The surface covered by the binder lies mostly toward the C-terminus of the target, a DUF6455 domain-containing protein from Roseisalinus antarcticus. It comprises one face of a helix, the loops on either side of it, and a small patch from near the N-terminus. The binder is an antibody Fv, and residues are numbered sequentially along each chain, without an antibody numbering scheme.

The target sequence is: MPHYWLTLAMSKRLGADLATAWDDGTLDAETWACTVTECRKCSRPGACRKWLARPQHDMTPPAYCRNAAFLLDLATRQPGGTVAA

The starting design is: VH: DVQLQESGPSLVKPSQTLSLTCSVTGDSVTNDAWSWIRKFPGNRLEYMGYVDSKGNTYYNPSLKSRISITRDTSKNQYYLDLNSVTTEDTATYYCANFSGEYWGQGTLVTVSA VL: DIVLTQSPATLSVTPGNSVSLSCRASQSVRHFFHWYQQKSHESPRLLIKAAILRVSGIPSRFSGSGSGTDFTLSINSVETEDFGMYFCQQVKNNNRTFGGGTKLEIK

Folding the sequences together gives this model.
């Protein structure tokens, strides 16, 4: 399973709109590669899959997720994104 | 090093337009979304609205017909216009970037006859 | 409309003791939620973004917790520079509503 799939799934769960970020330049190829690399360094991919499989959307992101801070920060910086996107 | 500074009149008469300028240094006004927030006497904060990196705006519904937020990318500034003010608009006005990481020092505007 | 209710309105504490400040939202804001500090004669200072993320430069004695509707700002071992106003803000919708504030004062 490529780690970029886990990264994409986590971004959706945390409300970060990666397509918008790519289109406006806040997410470029270097930043994306760094994000996937952080996910490869994660020692808990099995737990991550189980967490992402849960249907709840109000859960606190896992403490082990190396990308949670980046993705939450990105989501909160996007005007009009969290409700309308 | 991003810095914001409010400027404009400290006294405005009722029924007039309150006009404020925020000067941005250390970043381009096109690289972020930019907000106006005000603090009333009694420590109540109100989010007034923002202009985003593409020039689109959002205005608090409580102010919608009276408020305008614009920007001038060549001067690296953005602006607040609040029409038809009353004494209820007396407050300290702040400019800030959208995330709330950078704030101006605030400017007290008194609306009085 | 989303209403934020902060409690208590005033919290008196002796320096060195720990405190918790509460903010409750009228509907879920998930993690779209910030905490600010404002001292006398200063602009608001962002402490915690996205409910749990301490901003760079903020002392580790500050921490945020909660999601959905119930949020807590914790200050371990309050220092004299921590006295002032604390505001919560929801950023789930564009109204970006602030709470009414909690005053932290010396006991």
């Amino acid at each position: 399973m490529p780690h970029y799939w886990l990264t994409l799934a986590m971004s959706k769960r945390l409300g970060a709109d990666l397509a918008t970020a790519w289109d406006d330049g806040t997410l470029d190829a270097e930043t994306w590669a760094c994000t996937v690399t952080e996910c490869r360094k994660c020692s808990r991919p099995g737990a991550c899959r189980k967490w992402l499989a849960r249907p709840q959307h109000d859960m606190t992101p896992p403490a082990y997720c190396r990308n949670a801070a980046f993705l939450l920060d990105l989501a909160t910086r996007q005007p009009g994104g969290t409700v309308a996107a | 090093d991003v810095q914001l500074q409010e400027s404009g009149p400290s006294l405005v008469k009722p029924s007039q337009t309150l006009s404020l300028t925020c000067s941005v240094t250390g970043d381009s006004v096109t690289n972020d979304a930019w907000s106006w927030i005000r603090k009333f006497p009694g420590n109540r904060l109100e989010y007034m609205g923002y202009v985003d990196s593409k020039g689109n705006t959002y205005y608090n519904p409580s102010l919608k017909s009276r408020i305008s937020i614009t920007r001038d990318t060549s001067k690296n500034q953005y602006y607040l216009d609040l029409n038809s003010v009353t004494t209820e608009d007396t407050a300290t006005y702040y400019c800030a970037n959208f995330s709330g990481e950078y704030w101006g020092q605030g400017t007290l505007v008194t609306v009085s006859a | 409309d989303i209403v934020l209710t902060q409690s208590p309105a005033t919290l008196s504490v002796t320096p060195g003791n720990s405190v918790s400040l509460s903010c409750r939202a009228s509907q879920s804001v998930r993690h779209f939620f910030h905490w600010y500090q404002q001292k006398s004669h200063e602009s608001p200072r962002l402490l915690i973004k996205a409910a749990i993320l301490r901003v760079s430069g903020i002392p580790s004695r500050f921490s945020g917790s909660g999601s959905g509707t119930d949020f807590t700002l914790s200050i371990n071992s309050v220092e004299t520079e921590d006295f002032g106003m604390y505001f919560c803000q929801q950023v789930k919708n564009n109204n970006r509503t602030f709470g009414g504030g909690t005053k932290l004062e010396i006991k």

All structures and outcomes described here come from computation, and no affinity has been measured. Each mutant is made from the current lead, the best design at that point, and is compared with it.

The first mutant carries light-chain K92G, in CDR-L3, where the lysine only grazes target Thr82. Benchmarked against the starting design, it ranks higher for predicted binding and becomes the current lead. The backbone of Gly92 forms a hydrogen bond with that of target Val83, while light-chain Arg30 loses its bond to the backbone of target Arg13. The gain may owe as much to removing a long, charged side chain with little to do as to anything glycine supplies.

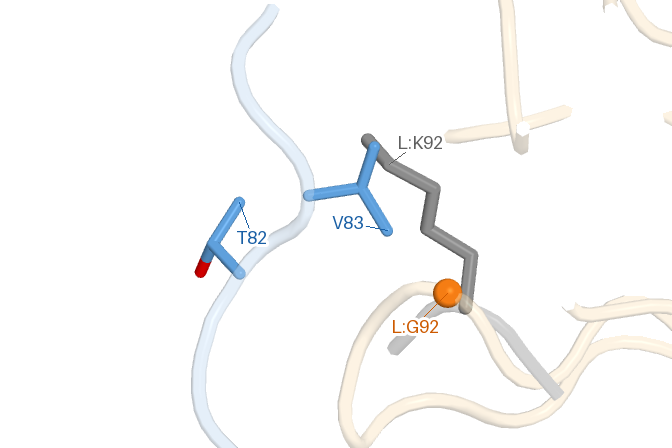
Light-chain K92G beside target Thr82 and Val83, with the old side chain in gray, the new one in orange and target residues in blue. Dashes in these pictures mark polar contacts in a single prediction; the text counts only contacts that most of the models share.

Light-chain H31L replaces a CDR-L1 histidine that rests against target Thr60, Pro61 and Leu72. With this change in place, the binder is expected to bind better, and it is carried forward. Leucine keeps Pro61 and Leu72, a nonpolar pair that probably suits it better than a polar ring. Light-chain Phe32 now reaches target Gly15, light-chain Ile52 reaches target Thr60, and heavy-chain Tyr50 bonds to the backbone of target Gly80, although light-chain Leu53 leaves target Asp73.

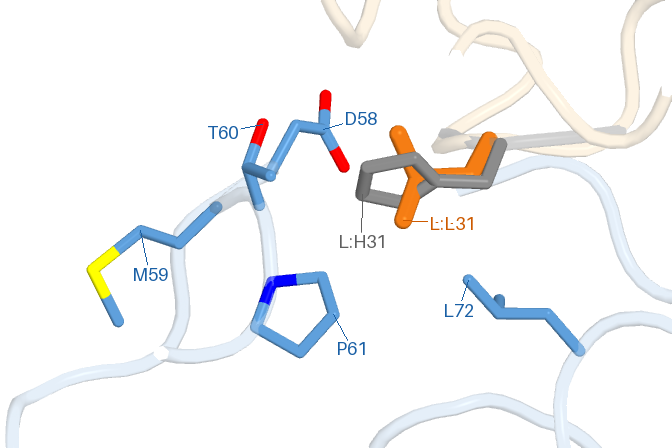
Light-chain H31L with target Asp58, Met59, Thr60, Pro61 and Leu72.

In CDR-L2, light-chain L53I alters a leucine lying on Ala69 and Leu72 of the target helix. The L53I form is predicted to grip the target about as tightly, and the current lead stands. Isoleucine covers the same residues, though neighbouring Ile52 loses target Thr60. This patch seems indifferent to where the side chain branches.

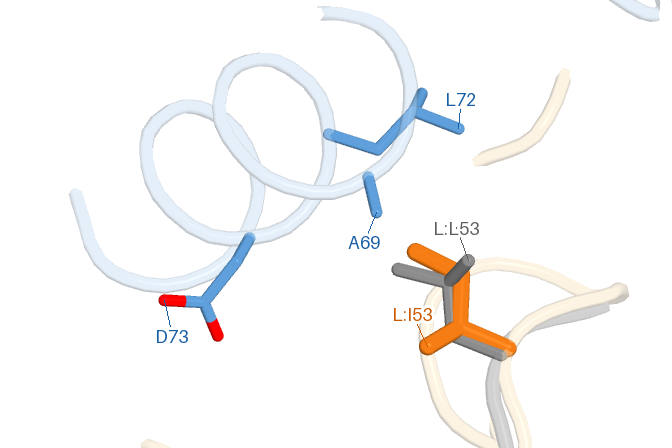
Light-chain L53I with target Ala69, Leu72 and Asp73.

Light-chain N93S shortens a CDR-L3 asparagine that only brushes target Thr82. Its predicted binding ranks about level with the current lead, so it is not retained. Serine makes no lasting contact. Elsewhere in the light chain, Ser28 and Ser67 lose their hydrogen bonds to target Asp58 and Ile52 loses target Thr60, while Arg30 gains target Met59. The level outcome suggests that neither the asparagine nor those bonds are decisive.

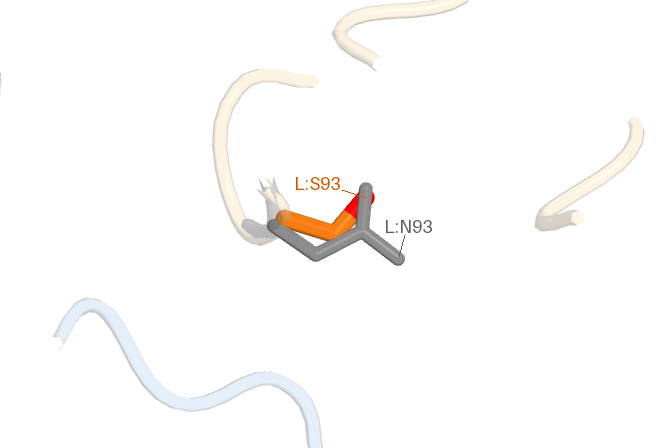
Light-chain N93S, with no target residue near enough to be drawn.

The adjacent asparagine, in marginal contact with target Gly80, is changed in light-chain N94S. The modelled binder plausibly binds much as before, and the current lead is kept. Ser94 has no stable partner, and light-chain Ile52 again parts from target Thr60. Position 94 appears too peripheral for the exchange to matter.

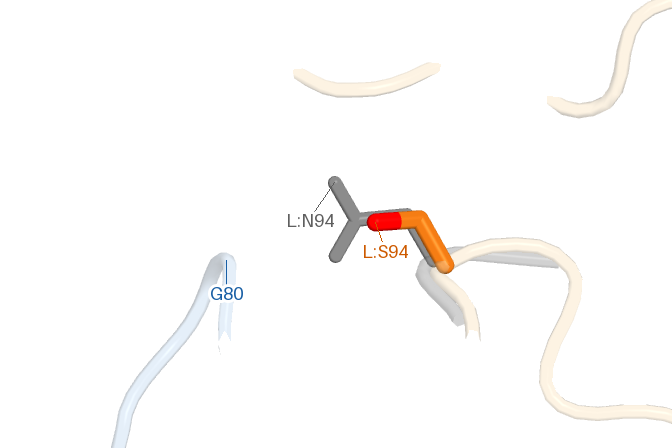
Light-chain N94S near target Gly80.

Light-chain A50L enlarges a CDR-L2 alanine that sits against target Leu72. This form is predicted to grip the target far less tightly and is discarded. The mutant cannot be placed on the target with confidence, so its contacts are unknown. A likely explanation is that the helix lies too close here to leave room for more than a small side chain.

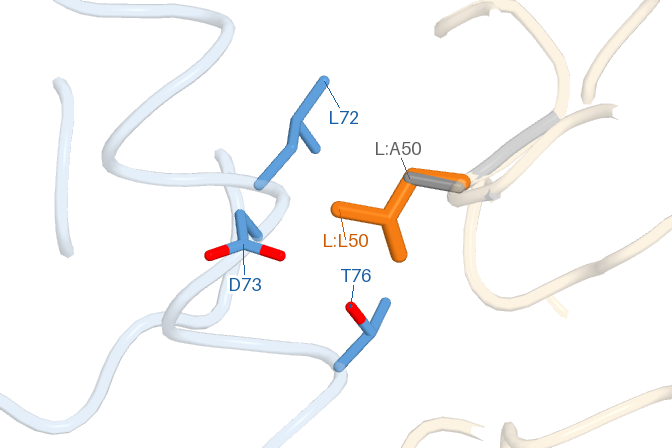
Light-chain A50L laid onto the earlier design's pose, with target Leu72, Asp73 and Thr76.

Heavy-chain S99Q lengthens a CDR-H3 serine in contact with target Arg77. Set against the current lead, the mutant ranks higher for predicted binding and takes its place. Glutamine keeps Arg77, lies against target Thr76, and forms hydrogen bonds with both Thr76 and Asp73. Its extra length probably brings an amide, able to donate and accept hydrogen bonds, to polar helix residues beyond the reach of serine.

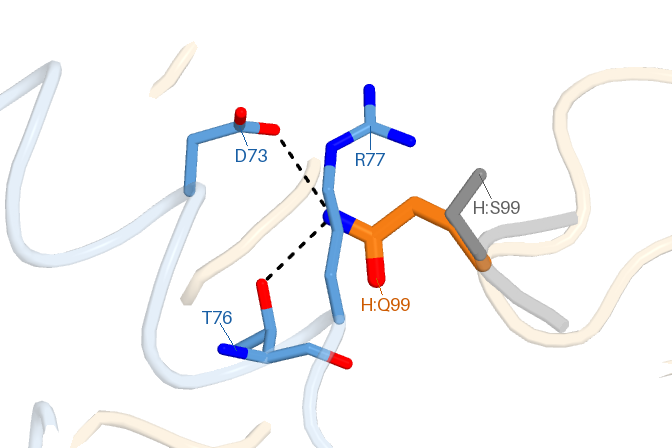
Heavy-chain S99Q with target Asp73, Thr76 and Arg77.

Light-chain N94G removes the side chain of Asn94, which in this lead skims target Gly80 and Gly81. The binder is expected to bind about equally well, and the change is not adopted. Glycine makes no persistent contact. Light-chain Arg30 recovers its bond to the backbone of target Arg13, while heavy-chain Tyr50 loses its bond to target Gly80. As with serine, the result implies that this side chain contributes little.

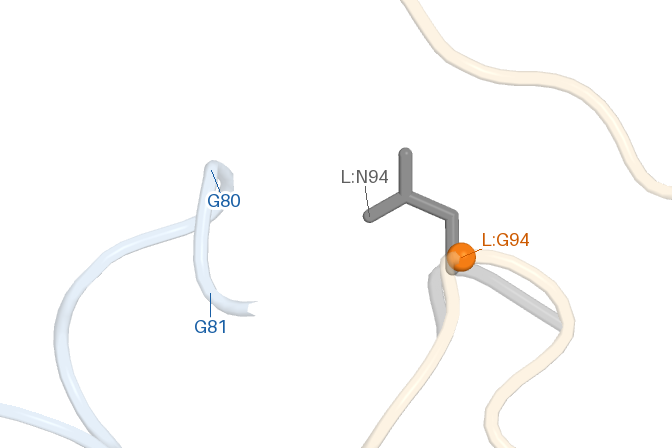
Light-chain N94G near target Gly80 and Gly81.

In CDR-H2, heavy-chain D52L replaces an aspartate that leans on target Pro79. The computed grip is about as tight as before, leaving the current lead in place. Leucine also meets Pro79, but heavy-chain Tyr50 loses its bond to target Gly80 and light-chain Phe32 loses target Val83. Any advantage of a nonpolar partner for proline may be small or offset by these losses.

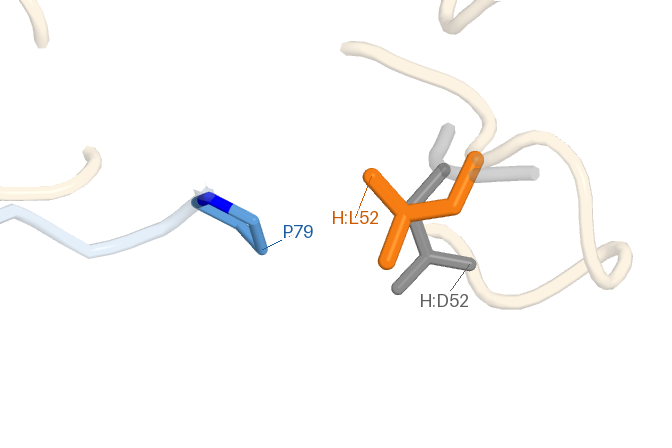
Heavy-chain D52L with target Pro79.

Light-chain L31I revisits Leu31, which now touches target Thr60, Pro61 and Leu72. The mutant ranks below the current lead for predicted binding and is set aside. Isoleucine retains only Leu72, and its neighbours Arg30 and Phe32 lose target Asp58 and Val83, respectively. Hydrophobicity alone is apparently insufficient: branching next to the backbone probably keeps isoleucine from spanning helix and loop as leucine does.

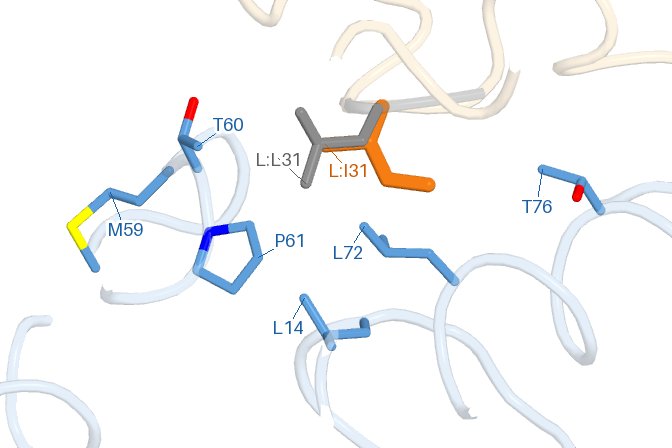
Light-chain L31I amid target Leu14, Met59, Thr60, Pro61, Leu72 and Thr76.

Light-chain L53V trims the leucine on target Ala69 and Leu72. With valine in place, the binder is expected to bind much the same, and the current lead is unchanged. Valine holds both contacts, although light-chain Arg30 slips from target Asp58 and light-chain Leu31 from target Thr60. Together with isoleucine, it suggests that a modest aliphatic group suffices here.

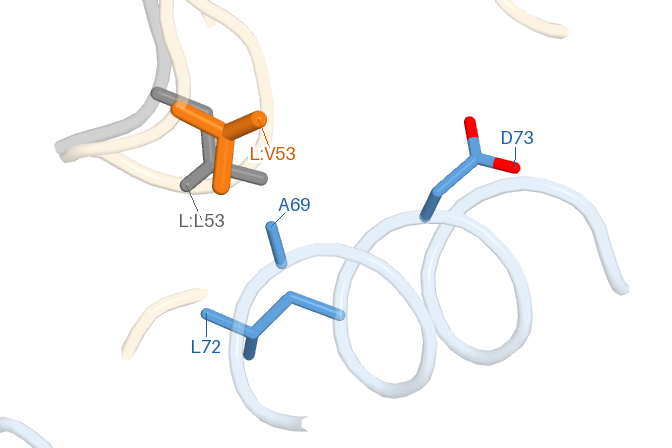
Light-chain L53V with target Ala69, Leu72 and Asp73.

Light-chain G92V adds a branched side chain to the glycine whose backbone bonds to target Val83. This form is predicted to hold the target about as tightly and is not taken forward. Valine lacks that bond and only grazes target Gly81, Thr82 and Val83, while light-chain Arg30 regains the backbone of target Arg13. Neither glycine nor its bond therefore seems essential, though the Arg30 bond may compensate.

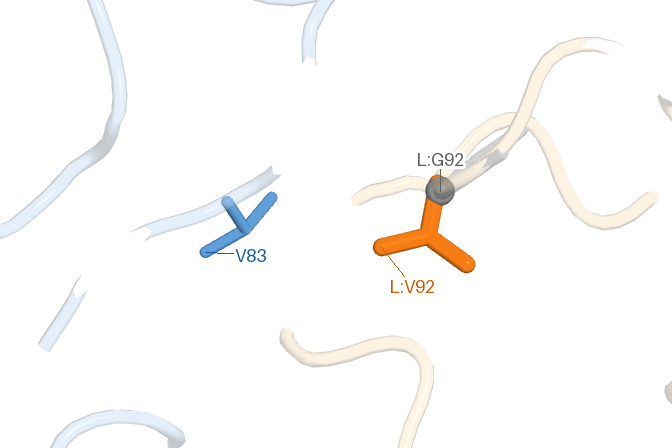
Light-chain G92V beside target Val83.

Light-chain G92Q replaces the same glycine, with its backbone bond to target Val83, by a longer polar residue. It ranks roughly equal in predicted binding, so Gly92 stays. Glutamine preserves the bond and also rests on Val83, whereas light-chain Arg30 loses that residue, heavy-chain Tyr50 loses target Gly80 and heavy-chain Asp52 loses target Pro79. Since these varied neutral residues fare alike, the earlier gain plausibly came from removing lysine.

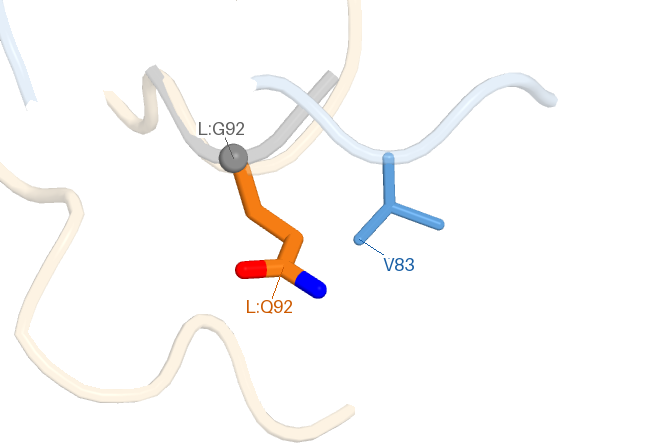
Light-chain G92Q beside target Val83.

Heavy-chain F98E puts an acid in place of the CDR-H3 phenylalanine lying across target Arg77, Gln78 and Pro79. The binder is expected to bind far worse, and the change is rejected. Glutamate keeps only Pro79 and forms no salt bridge with Arg77. Contacts from heavy-chain Asp52 to target Pro79, and from light-chain Arg30 and Leu31 to target Asp58 and Thr60, also disappear, despite new light-chain contacts with target Met59 and Thr82. The end of the helix probably needs a broad nonpolar face, which a carboxylate cannot provide.

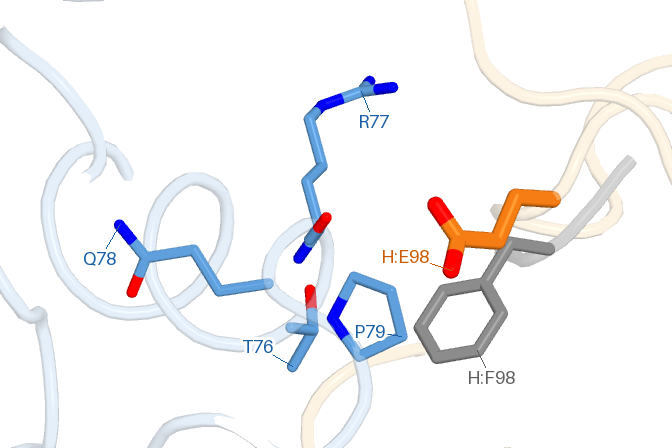
Heavy-chain F98E with target Thr76, Arg77, Gln78 and Pro79.

Light-chain F32T shrinks the CDR-L1 phenylalanine that contacts target Gly15, Ala75, Thr76 and Val83. Its modelled grip is weaker, and the current lead remains. Threonine makes only glancing contact with target Thr76, Thr82 and Val83. Light-chain Arg30 and Leu31 pick up target Met59, and Arg30 bonds to target Arg13, but Arg30 and light-chain Ser67 lose target Asp58, and heavy-chain Asp52 loses target Pro79. Threonine is probably too small to fill the space left by the ring.

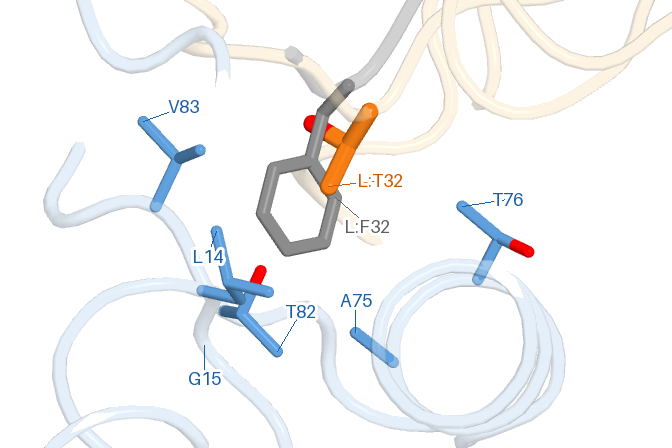
Light-chain F32T amid target Leu14, Gly15, Ala75, Thr76, Thr82 and Val83.

Light-chain F32L exchanges that same ring, with its contacts to target Gly15, Ala75, Thr76 and Val83, for an aliphatic side chain. The mutant ranks lower for predicted binding than the current lead and is dropped. Leucine keeps Ala75 and Val83 but misses Gly15 and Thr76. Light-chain Arg30 again trades target Asp58 for Met59, and light-chain Ser67 loses its bond to Asp58. Both replacements thus point to a need for the ring's breadth.

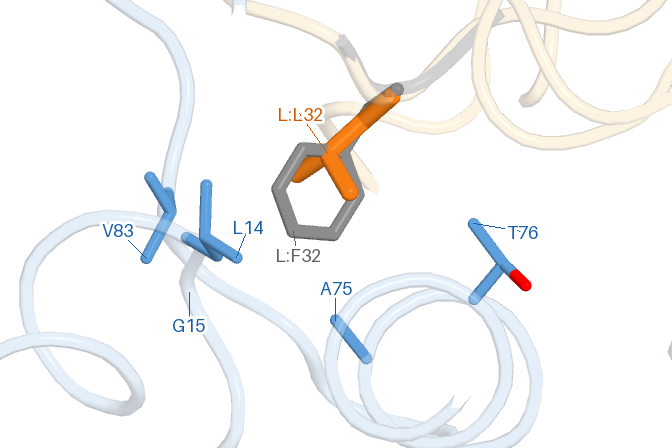
Light-chain F32L amid target Leu14, Gly15, Ala75, Thr76 and Val83.

The best design overall combines light-chain K92G and H31L with heavy-chain S99Q. It ranks far above the starting design for predicted binding, and its interface is modelled with confidence.

Its sequence is: VH: DVQLQESGPSLVKPSQTLSLTCSVTGDSVTNDAWSWIRKFPGNRLEYMGYVDSKGNTYYNPSLKSRISITRDTSKNQYYLDLNSVTTEDTATYYCANFQGEYWGQGTLVTVSA VL: DIVLTQSPATLSVTPGNSVSLSCRASQSVRLFFHWYQQKSHESPRLLIKAAILRVSGIPSRFSGSGSGTDFTLSINSVETEDFGMYFCQQVGNNNRTFGGGTKLEIK

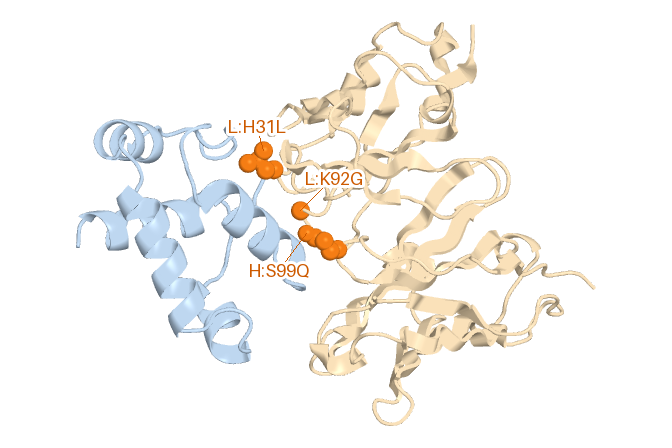
The whole final complex, with the target in pale blue, the binder in pale orange and the side chains that differ from the start as orange spheres.

For this target, the predictions favor close, shape-matched packing along the helix from Leu72 to Arg77 and its flanking loops. Phenylalanine is preferred at heavy-chain 98, over target Arg77 to Pro79, and at light-chain 32, against target Gly15, Ala75, Thr76 and Val83. Light-chain 31 favors leucine, bridging target Pro61 and Leu72, and light-chain 50 appears to need a small residue. The polar part of the helix favors glutamine at heavy-chain 99, bonding to target Asp73 and Thr76. Salt bridges from light-chain Lys49 to target Asp73 and from heavy-chain Glu101 to target Arg77 are present in both the starting and final models, but their value is untested.

The predictions are more tolerant at light-chain 53, where leucine, isoleucine and valine all serve, and they show little preference among the residues tried at light-chain 93 and 94 or heavy-chain 52. Light-chain 92 accepts glycine, valine or glutamine. They argue against lysine at that position, bulk at light-chain 50, histidine or isoleucine at light-chain 31, and giving up either phenylalanine for a smaller or charged side chain.